Side-chain replacements in a minibinder against a Flavobacteriaceae SRPBCC family protein

The binder covers a broad surface of helices, strands and loops on its target, an SRPBCC family protein from Flavobacteriaceae. Leucines, methionines and aromatic residues make much of this surface hydrophobic, with polar and charged side chains interspersed.

Target sequence: MKYSTEIIINLPRMEFIEKLDSLENMKHWQRGLVNYELLSGTLGQEGARMSLNYKLGKREMFLIETIIKRNFPDEFHATYDAKGVHNIQKNYFKEVDEHTTKWVSESEFQFSGLMMKIMGFLMPDAFKKQSRKYAEDFKAFAENGISVRNNKKIN

The starting design is a 76-residue minibinder with three helices: MSPEELREELRRRLEALRRRLRELADQGGGFSAEDVVEIAEDFQRIYDRFLSPAKEPFDKEEFITPIRFVLLGSPR

Here is the predicted structure of the unmutated complex.
């Protein structure tokens, strides 16, 4: 399952990247993120593996991030793994002008066999819509300092 | 219940689940943790009743995790 999302961020490209690359900022635009932990490699470098730990209501979820390519200011690519799910996330940063950046996100989800069929039936349109809302939370944080942490995210 | 009746009930339950997921995906502001749990519990009940005895082992976390991941979005 593949899809692409674009969003305009009203910041210079290097300022946008500084905010995106900050692990401490992640809690401000990543709903439910509790902490992160380096598992192997060097923090923030290619090949590094990091656990991202989320709490969504009473339930916990863990994603394993592996940095595949770190080539700022042009691109940043990572994979995200959880039980039965592999996600390939490619990010490209285009300078629109000196005050504006276009964030192009290309995403591919790979599920285990039976689950691939079930997800394709149940959620044909949801993936792209959610990816865009996620990027909009980053935009609100990066441009205006609006944190998902200060908003009640929960029901 | 006849085999045909079982298949029809399974189909109805899966379509109801699909409709609920689509409604949640169309809402603004993201999904609540309770919505995700309810979807997973409904699928678990469908699986246990119609799929597990005759087909493949179902790991509920393999179903919940993809839904949560999509609903959470990719970190970066």
């Amino acid at each position: 399952m593949k899809y692409s999302t674009e969003i305009i961020i009203n910041l210079p490209r290097m300022e946008f990247i500084e905010k995106l690359d900050s692990l401490e900022n992640m809690k401000h635009w990543q709903r439910g993120l509790v902490n992160y932990e380096l598992l192997s490699g060097t923090l923030g470098q290619e090949g590094a593996r990091m656990s991202l730990n989320y709490k969504l209501g009473k339930r916990e979820m863990f994603l394993i991030e592996t940095i595949i390519k770190r080539n700022f200011p042009d691109e940043f690519h990572a994979t995200y793994d959880a039980k039965g799910v592999h996600n390939i996330q490619k990010n490209y940063f285009k300078e629109v002008d000196e005050h504006t950046t276009k964030w192009v996100s290309e995403s591919e989800f790979q599920f285990s066999g039976l689950m691939m069929k079930i997800m394709g039936f149940l959620m044909p349109d949801a993936f792209k819509k959610q990816s865009r809302k996620y990027a909009e939370d980053f935009k609100a944080f990066a441009e205006n300092g609006i944190s998902v942490r200060n908003n009640k995210k929960i029901n | 219940m006849s085999p045909e009746e079982l298949r029809e009930e399974l189909r109805r339950r899966l379509e109801a689940l699909r409709r609920r997921l689509r409604e949640l995906a169309d809402q603004g502001g993201g999904f609540s943790a309770e919505d995700v749990v309810e979807i997973a519990e409904d699928f678990q009940r469908i699986y246990d009743r119609f799929l597990s005895p005759a087909k493949e082992p179902f790991d509920k976390e393999e179903f919940i995790t993809p839904i949560r991941f999509v609903l959470l979005g990719s970190p970066r």

All structures and effects described here come from computational assessment of the interface, and none from experiment. Each variant is built on the current lead and compared with it. The first lead is the starting design, which cannot be placed reliably on the target.

The first variant carries L72Y in binder helix 3, where the leucine has no assignable contacts. Predicted affinity is essentially unchanged, and the replacement is dropped. The binder's placement remains uncertain, so there are no contacts to interpret.

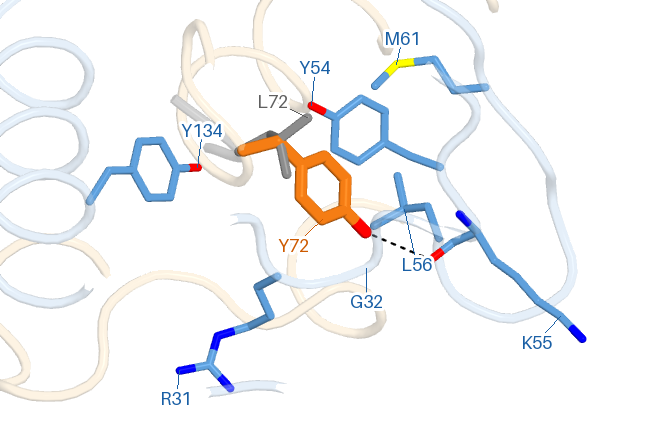
L72Y near target R31, Y54 and L56, with the old side chain in gray, the new one in orange and target residues in blue. Each close-up shows one of several predicted models, with close polar atoms joined by dashes; some don't hold up in repeat predictions, and the text doesn't count them.

L21S/R68F changes helices 1 and 3 together, again with no dependable contacts for the old residues. Predicted affinity rises, and this variant becomes the current lead. The binder now has a defined position: its S21 hydrogen bonds to the backbone of target L122, and its F68 lies against target L56, R59 and M61. An aromatic ring plausibly suits this patch better than an arginine, which target R59 could repel, but the pair does not reveal which replacement helps.

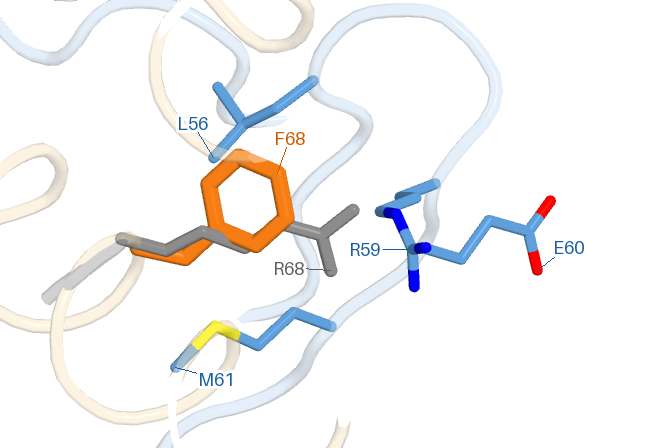
R68F beside target L56, R59 and M61.

R22E/G73N replaces a helix 1 arginine that has no persistent partner and a loop glycine that grazes target Y134. The pair is predicted to be harmless but no real help, so the lead stands. Binder N73 rests on target Y80, binder E22 brushes target P124, and the backbone of binder L71 gains a hydrogen bond to target Y134. Binder R18 and S21 lose their hydrogen bonds to the target backbone, which may offset these gains.

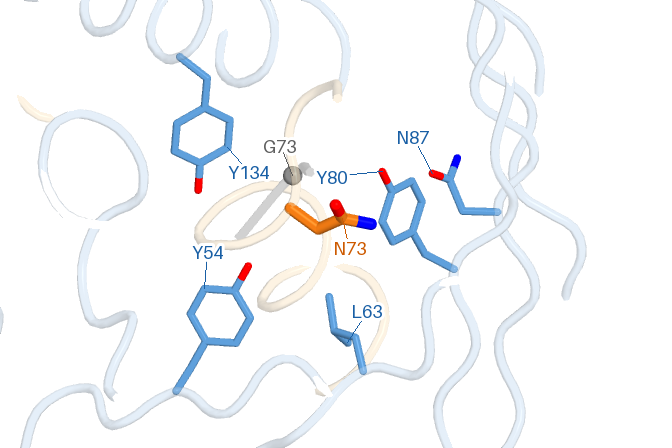
G73N with target Y80, N87 and Y134.

E56D/P75T alters two loop residues with only glancing contacts, the glutamate with target L114 and the proline with target W29, Q30, Y80 and Y134. Predicted affinity stays about level, and neither replacement is kept. Binder D56 has no lasting partner, while binder T75 meets target Y80 and hydrogen bonds to target Q89. Helix 3 gains some packing and loses some, suggesting an exchange of comparable interactions.

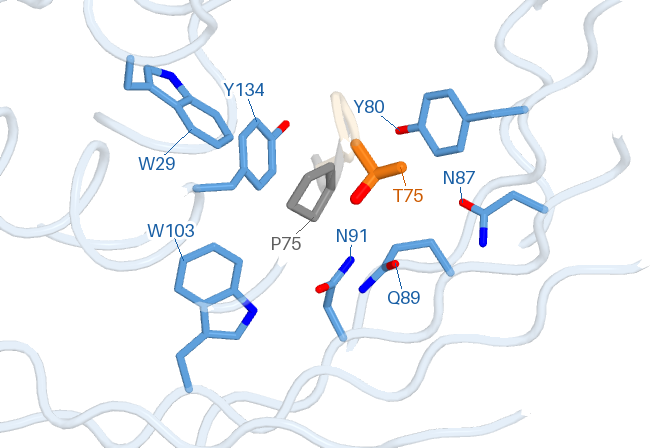
P75T among target W29, Y80, Q89 and Y134.

P66A replaces a helix 3 proline that sits against target V85, F111 and M115. It is predicted to stabilize the complex greatly and is carried forward. The alanine contacts target F111, M115 and M119. Elsewhere, binder Y47 reaches target L114 and the backbone of binder A25 hydrogen bonds to target Q130, while binder S21 trades its hydrogen bond for packing and binder F31 and F43 lose contacts. Proline lacks the amide hydrogen used in helical hydrogen bonding, so alanine probably lets the helix settle better while remaining small and nonpolar.

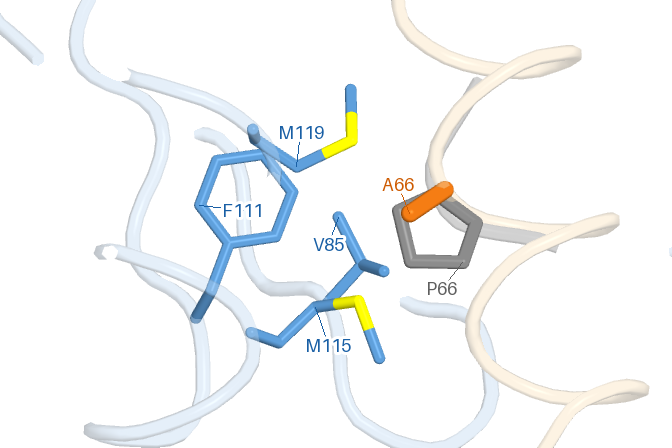
P66A facing target V85, F111, M115 and M119.

E61K/V70R changes two helix 3 residues. The glutamate forms a salt bridge with target R59, and the valine nestles among target F109, M119, A126 and F127. Predicted affinity falls sharply, and the variant is discarded. The binder can no longer be positioned with confidence. Lysine would face a like charge and arginine would bring bulk and charge into a hydrophobic pocket, so either could be responsible.

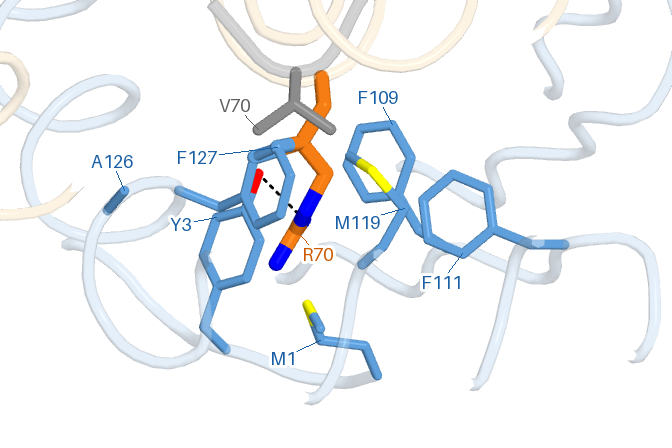
V70R among target F109, M119, A126 and F127.

F68L exchanges the helix 3 ring lying on target L56, R59 and M61 for a smaller hydrophobic group. The replacement is predicted to be harmless, without a clear benefit, and the lead keeps phenylalanine. Leucine reaches the same target residues, while several contacts made by the binder's loops rearrange. This patch appears to accept a sizeable nonpolar side chain whether or not it is aromatic.

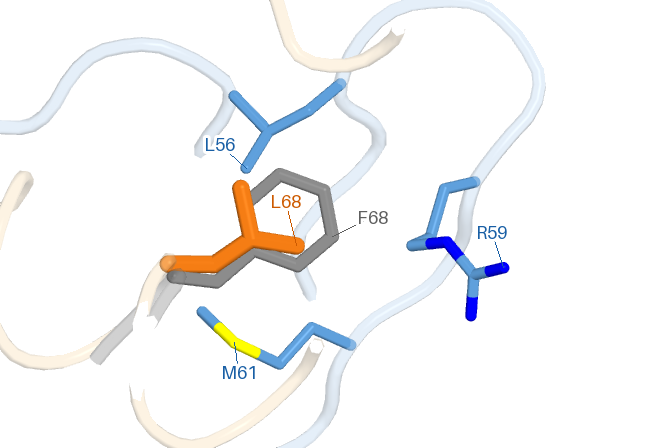
F68L beside target L56, R59 and M61.

S21L restores the original leucine in helix 1, where the serine now rests against target L122. Predicted affinity is higher, making this the current lead. Leucine spans target L122 and M123, probably covering these nonpolar side chains better than serine can. Binder F43 also regains target L122, and binder E62 hydrogen bonds to target S112, although binder L17 and A66 lose some packing. The result suggests that R68F supplied the earlier paired gain, with the caveat that P66A has since changed the background.

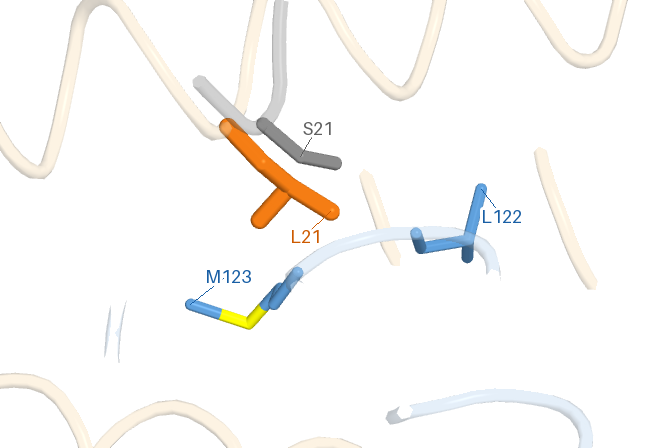
S21L next to target L122 and M123.

E62I/A66P replaces a helix 3 glutamate that touches target G84 and M115 and hydrogen bonds to target S112, along with the alanine lying on target F111 and M119. The pair is predicted to destabilize the complex severely and is not adopted. Binder I62 contacts target K83 in place of the glutamate's partners, and binder P66 returns to target V85, F111 and M115. Given the effect of P66A alone, proline likely accounts for much of the loss, though isoleucine may contribute.

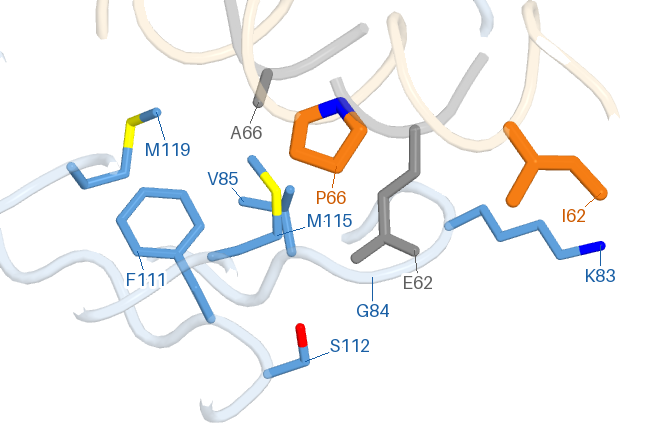
E62I/A66P with target K83, G84, V85, F111, S112 and M115.

T65I places a larger, nonpolar side chain in helix 3, where threonine contacts target M61. Predicted affinity hardly moves, and threonine stays. Isoleucine only skims target M61, A82, K83 and V85, so its extra hydrophobic surface is probably too little buried to matter.

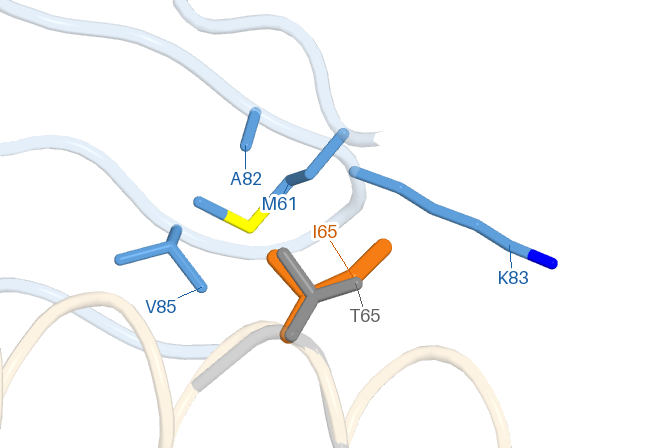
T65I near target M61, A82, K83 and V85.

L71S puts a small polar residue in helix 3, where leucine lies against target M123 and Q130. Predicted affinity is much lower, and the lead retains leucine. Serine keeps only a faint contact with target Q130. Its binder neighbors F68, V70 and L72 also lose packing with target R59, A126 and R31, respectively. The leucine seems both to cover the target methionine and to help seat this end of the helix.

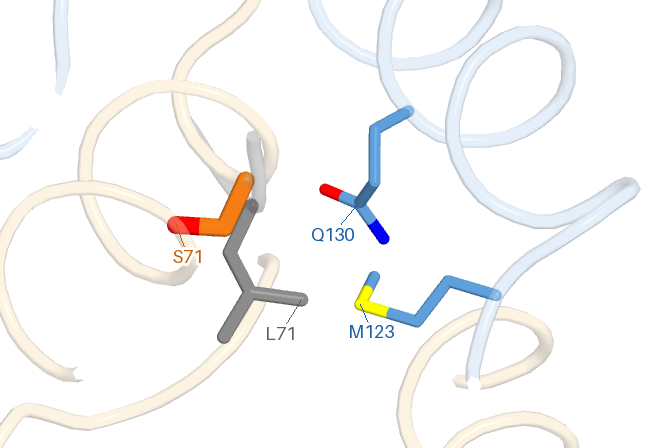
L71S beside target M123 and Q130.

F43R replaces the helix 2 phenylalanine that rests on target I118 and L122. It is predicted to be very harmful and is left behind. No reliable binding arrangement emerges for this variant. The likely cause is a charged group pressed against nonpolar side chains that cannot compensate for its loss of water.

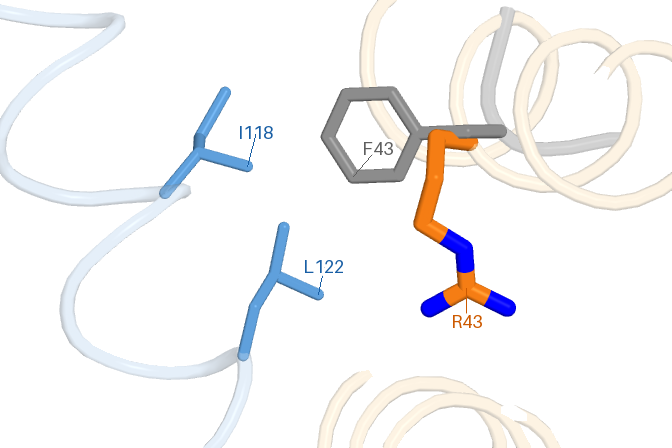
F43R facing target I118 and L122.

R11A/S74P changes a helix 1 arginine with no consistent target contact and a serine in the C-terminal loop. That serine hydrogen bonds to target N87, Q89 and S107 and lies against target Q89 and Y134. The pair is predicted to be helpful, and both replacements enter the current lead. Binder A11 also has no regular partner. Binder P74 fits against target N87, Q89, F109 and Y134, with a backbone hydrogen bond to that tyrosine, and binder P75 gains target M26. Proline may repay the lost side-chain hydrogen bonds through packing and a stiffer loop, but its effect is not separated from that of R11A.

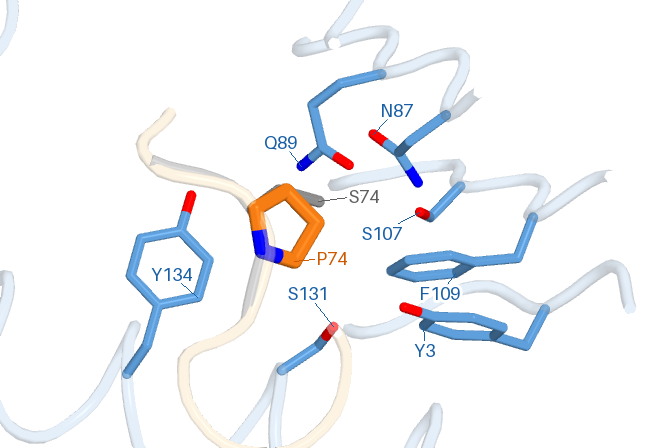
S74P among target N87, Q89, S107, F109 and Y134.

E62Q neutralizes the helix 3 glutamate, which in this lead touches target G84 and M115. Predicted affinity falls, so glutamate is retained. Glutamine keeps those partners, adds target K83 and hydrogen bonds to target G84 and S112, while binder P74 loses target F109. These mostly richer contacts do not readily explain the result. Both glutamine and the earlier isoleucine remove a negative charge near target K83, so a longer-range attraction may matter.

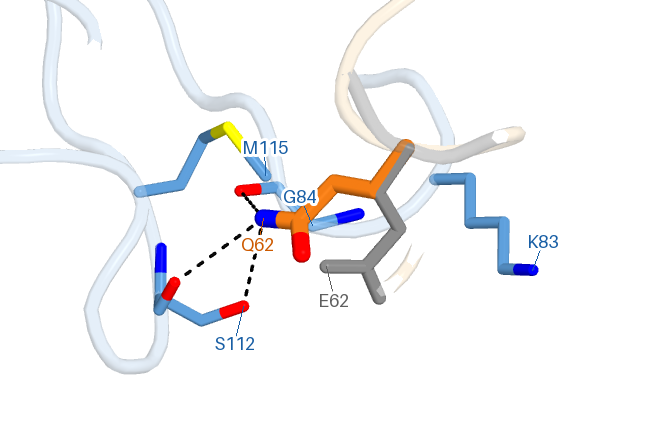
E62Q with target K83, G84, S112 and M115.

R22H replaces a helix 1 arginine that still has no stable partner on the target. It is predicted to destabilize the complex and is set aside. Histidine lightly brushes target K129, and binder T65 recovers a contact with target M61. Neither change accounts for the decline.

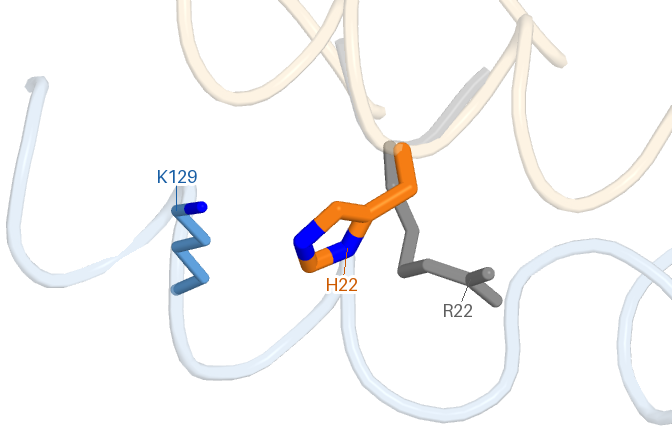
R22H near target K129.

E34H/Y47E alters two helix 2 residues, a glutamate without a sustained target contact and a tyrosine resting on target L114. Predicted affinity is far lower, and the lead is unchanged. Binder H34 just reaches target N155, while binder E47 has no lasting contact. Losing the aromatic cover over target L114 is a plausible cause, despite new contacts from binder E56, F58 and I67, but a role for E34H cannot be excluded.

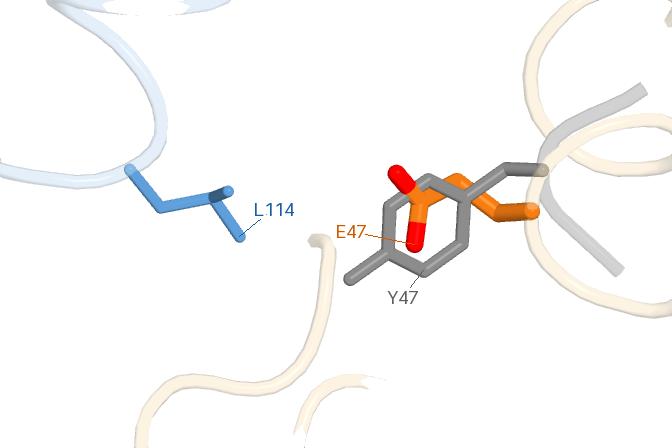
Y47E beside target L114.

The best design overall carries R11A/P66A/R68F/S74P, with position 21 back at its original leucine. Its predicted affinity is far higher than that of the starting design, and its interface is modelled with confidence.

Final sequence: MSPEELREELARRLEALRRRLRELADQGGGFSAEDVVEIAEDFQRIYDRFLSPAKEPFDKEEFITAIFFVLLGPPR

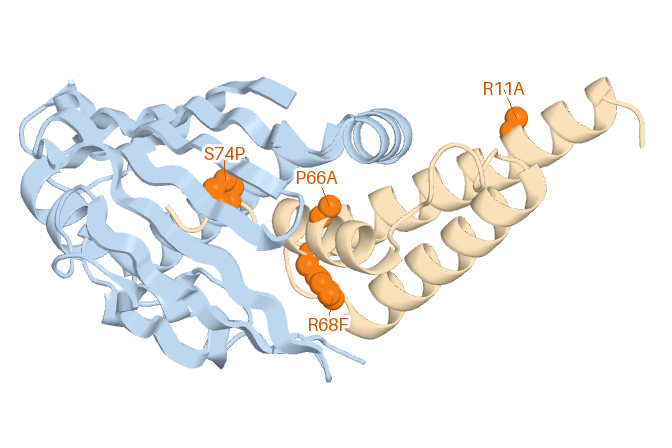
The whole final complex, with the target in pale blue, the binder in pale orange and the side chains that differ from the start as orange spheres.

For this target, the predictions favor a hydrophobic interface centered on binder helix 3. They prefer alanine to proline at position 66, accept phenylalanine or leucine at 68, and strongly prefer leucine to serine at 71. Binder V70 occupies the pocket formed by target F109, M119, A126 and F127, and binder F63 and F69 add broad packing, though neither is varied here. From the other helices, the favored design uses large nonpolar or aromatic side chains, binder L21, F43 and Y47, to cover target L114, I118, L122 and M123.

Around this core, the predictions favor keeping acidic residues at binder positions 61 and 62, near target R59 and K83. They also favor a C-terminal loop in which binder P74 and P75 lie against the target's strands and nearby helices, while binder R76 forms salt bridges with target D21 and E65. The evidence for binder positions 47, 61, 70 and 74 comes only from paired replacements and is less certain. The changes to avoid are proline at 66, charged or small polar residues at the hydrophobic anchors, and loss of negative charge on helix 3. Extra hydrogen bonds alone do not reliably raise predicted affinity.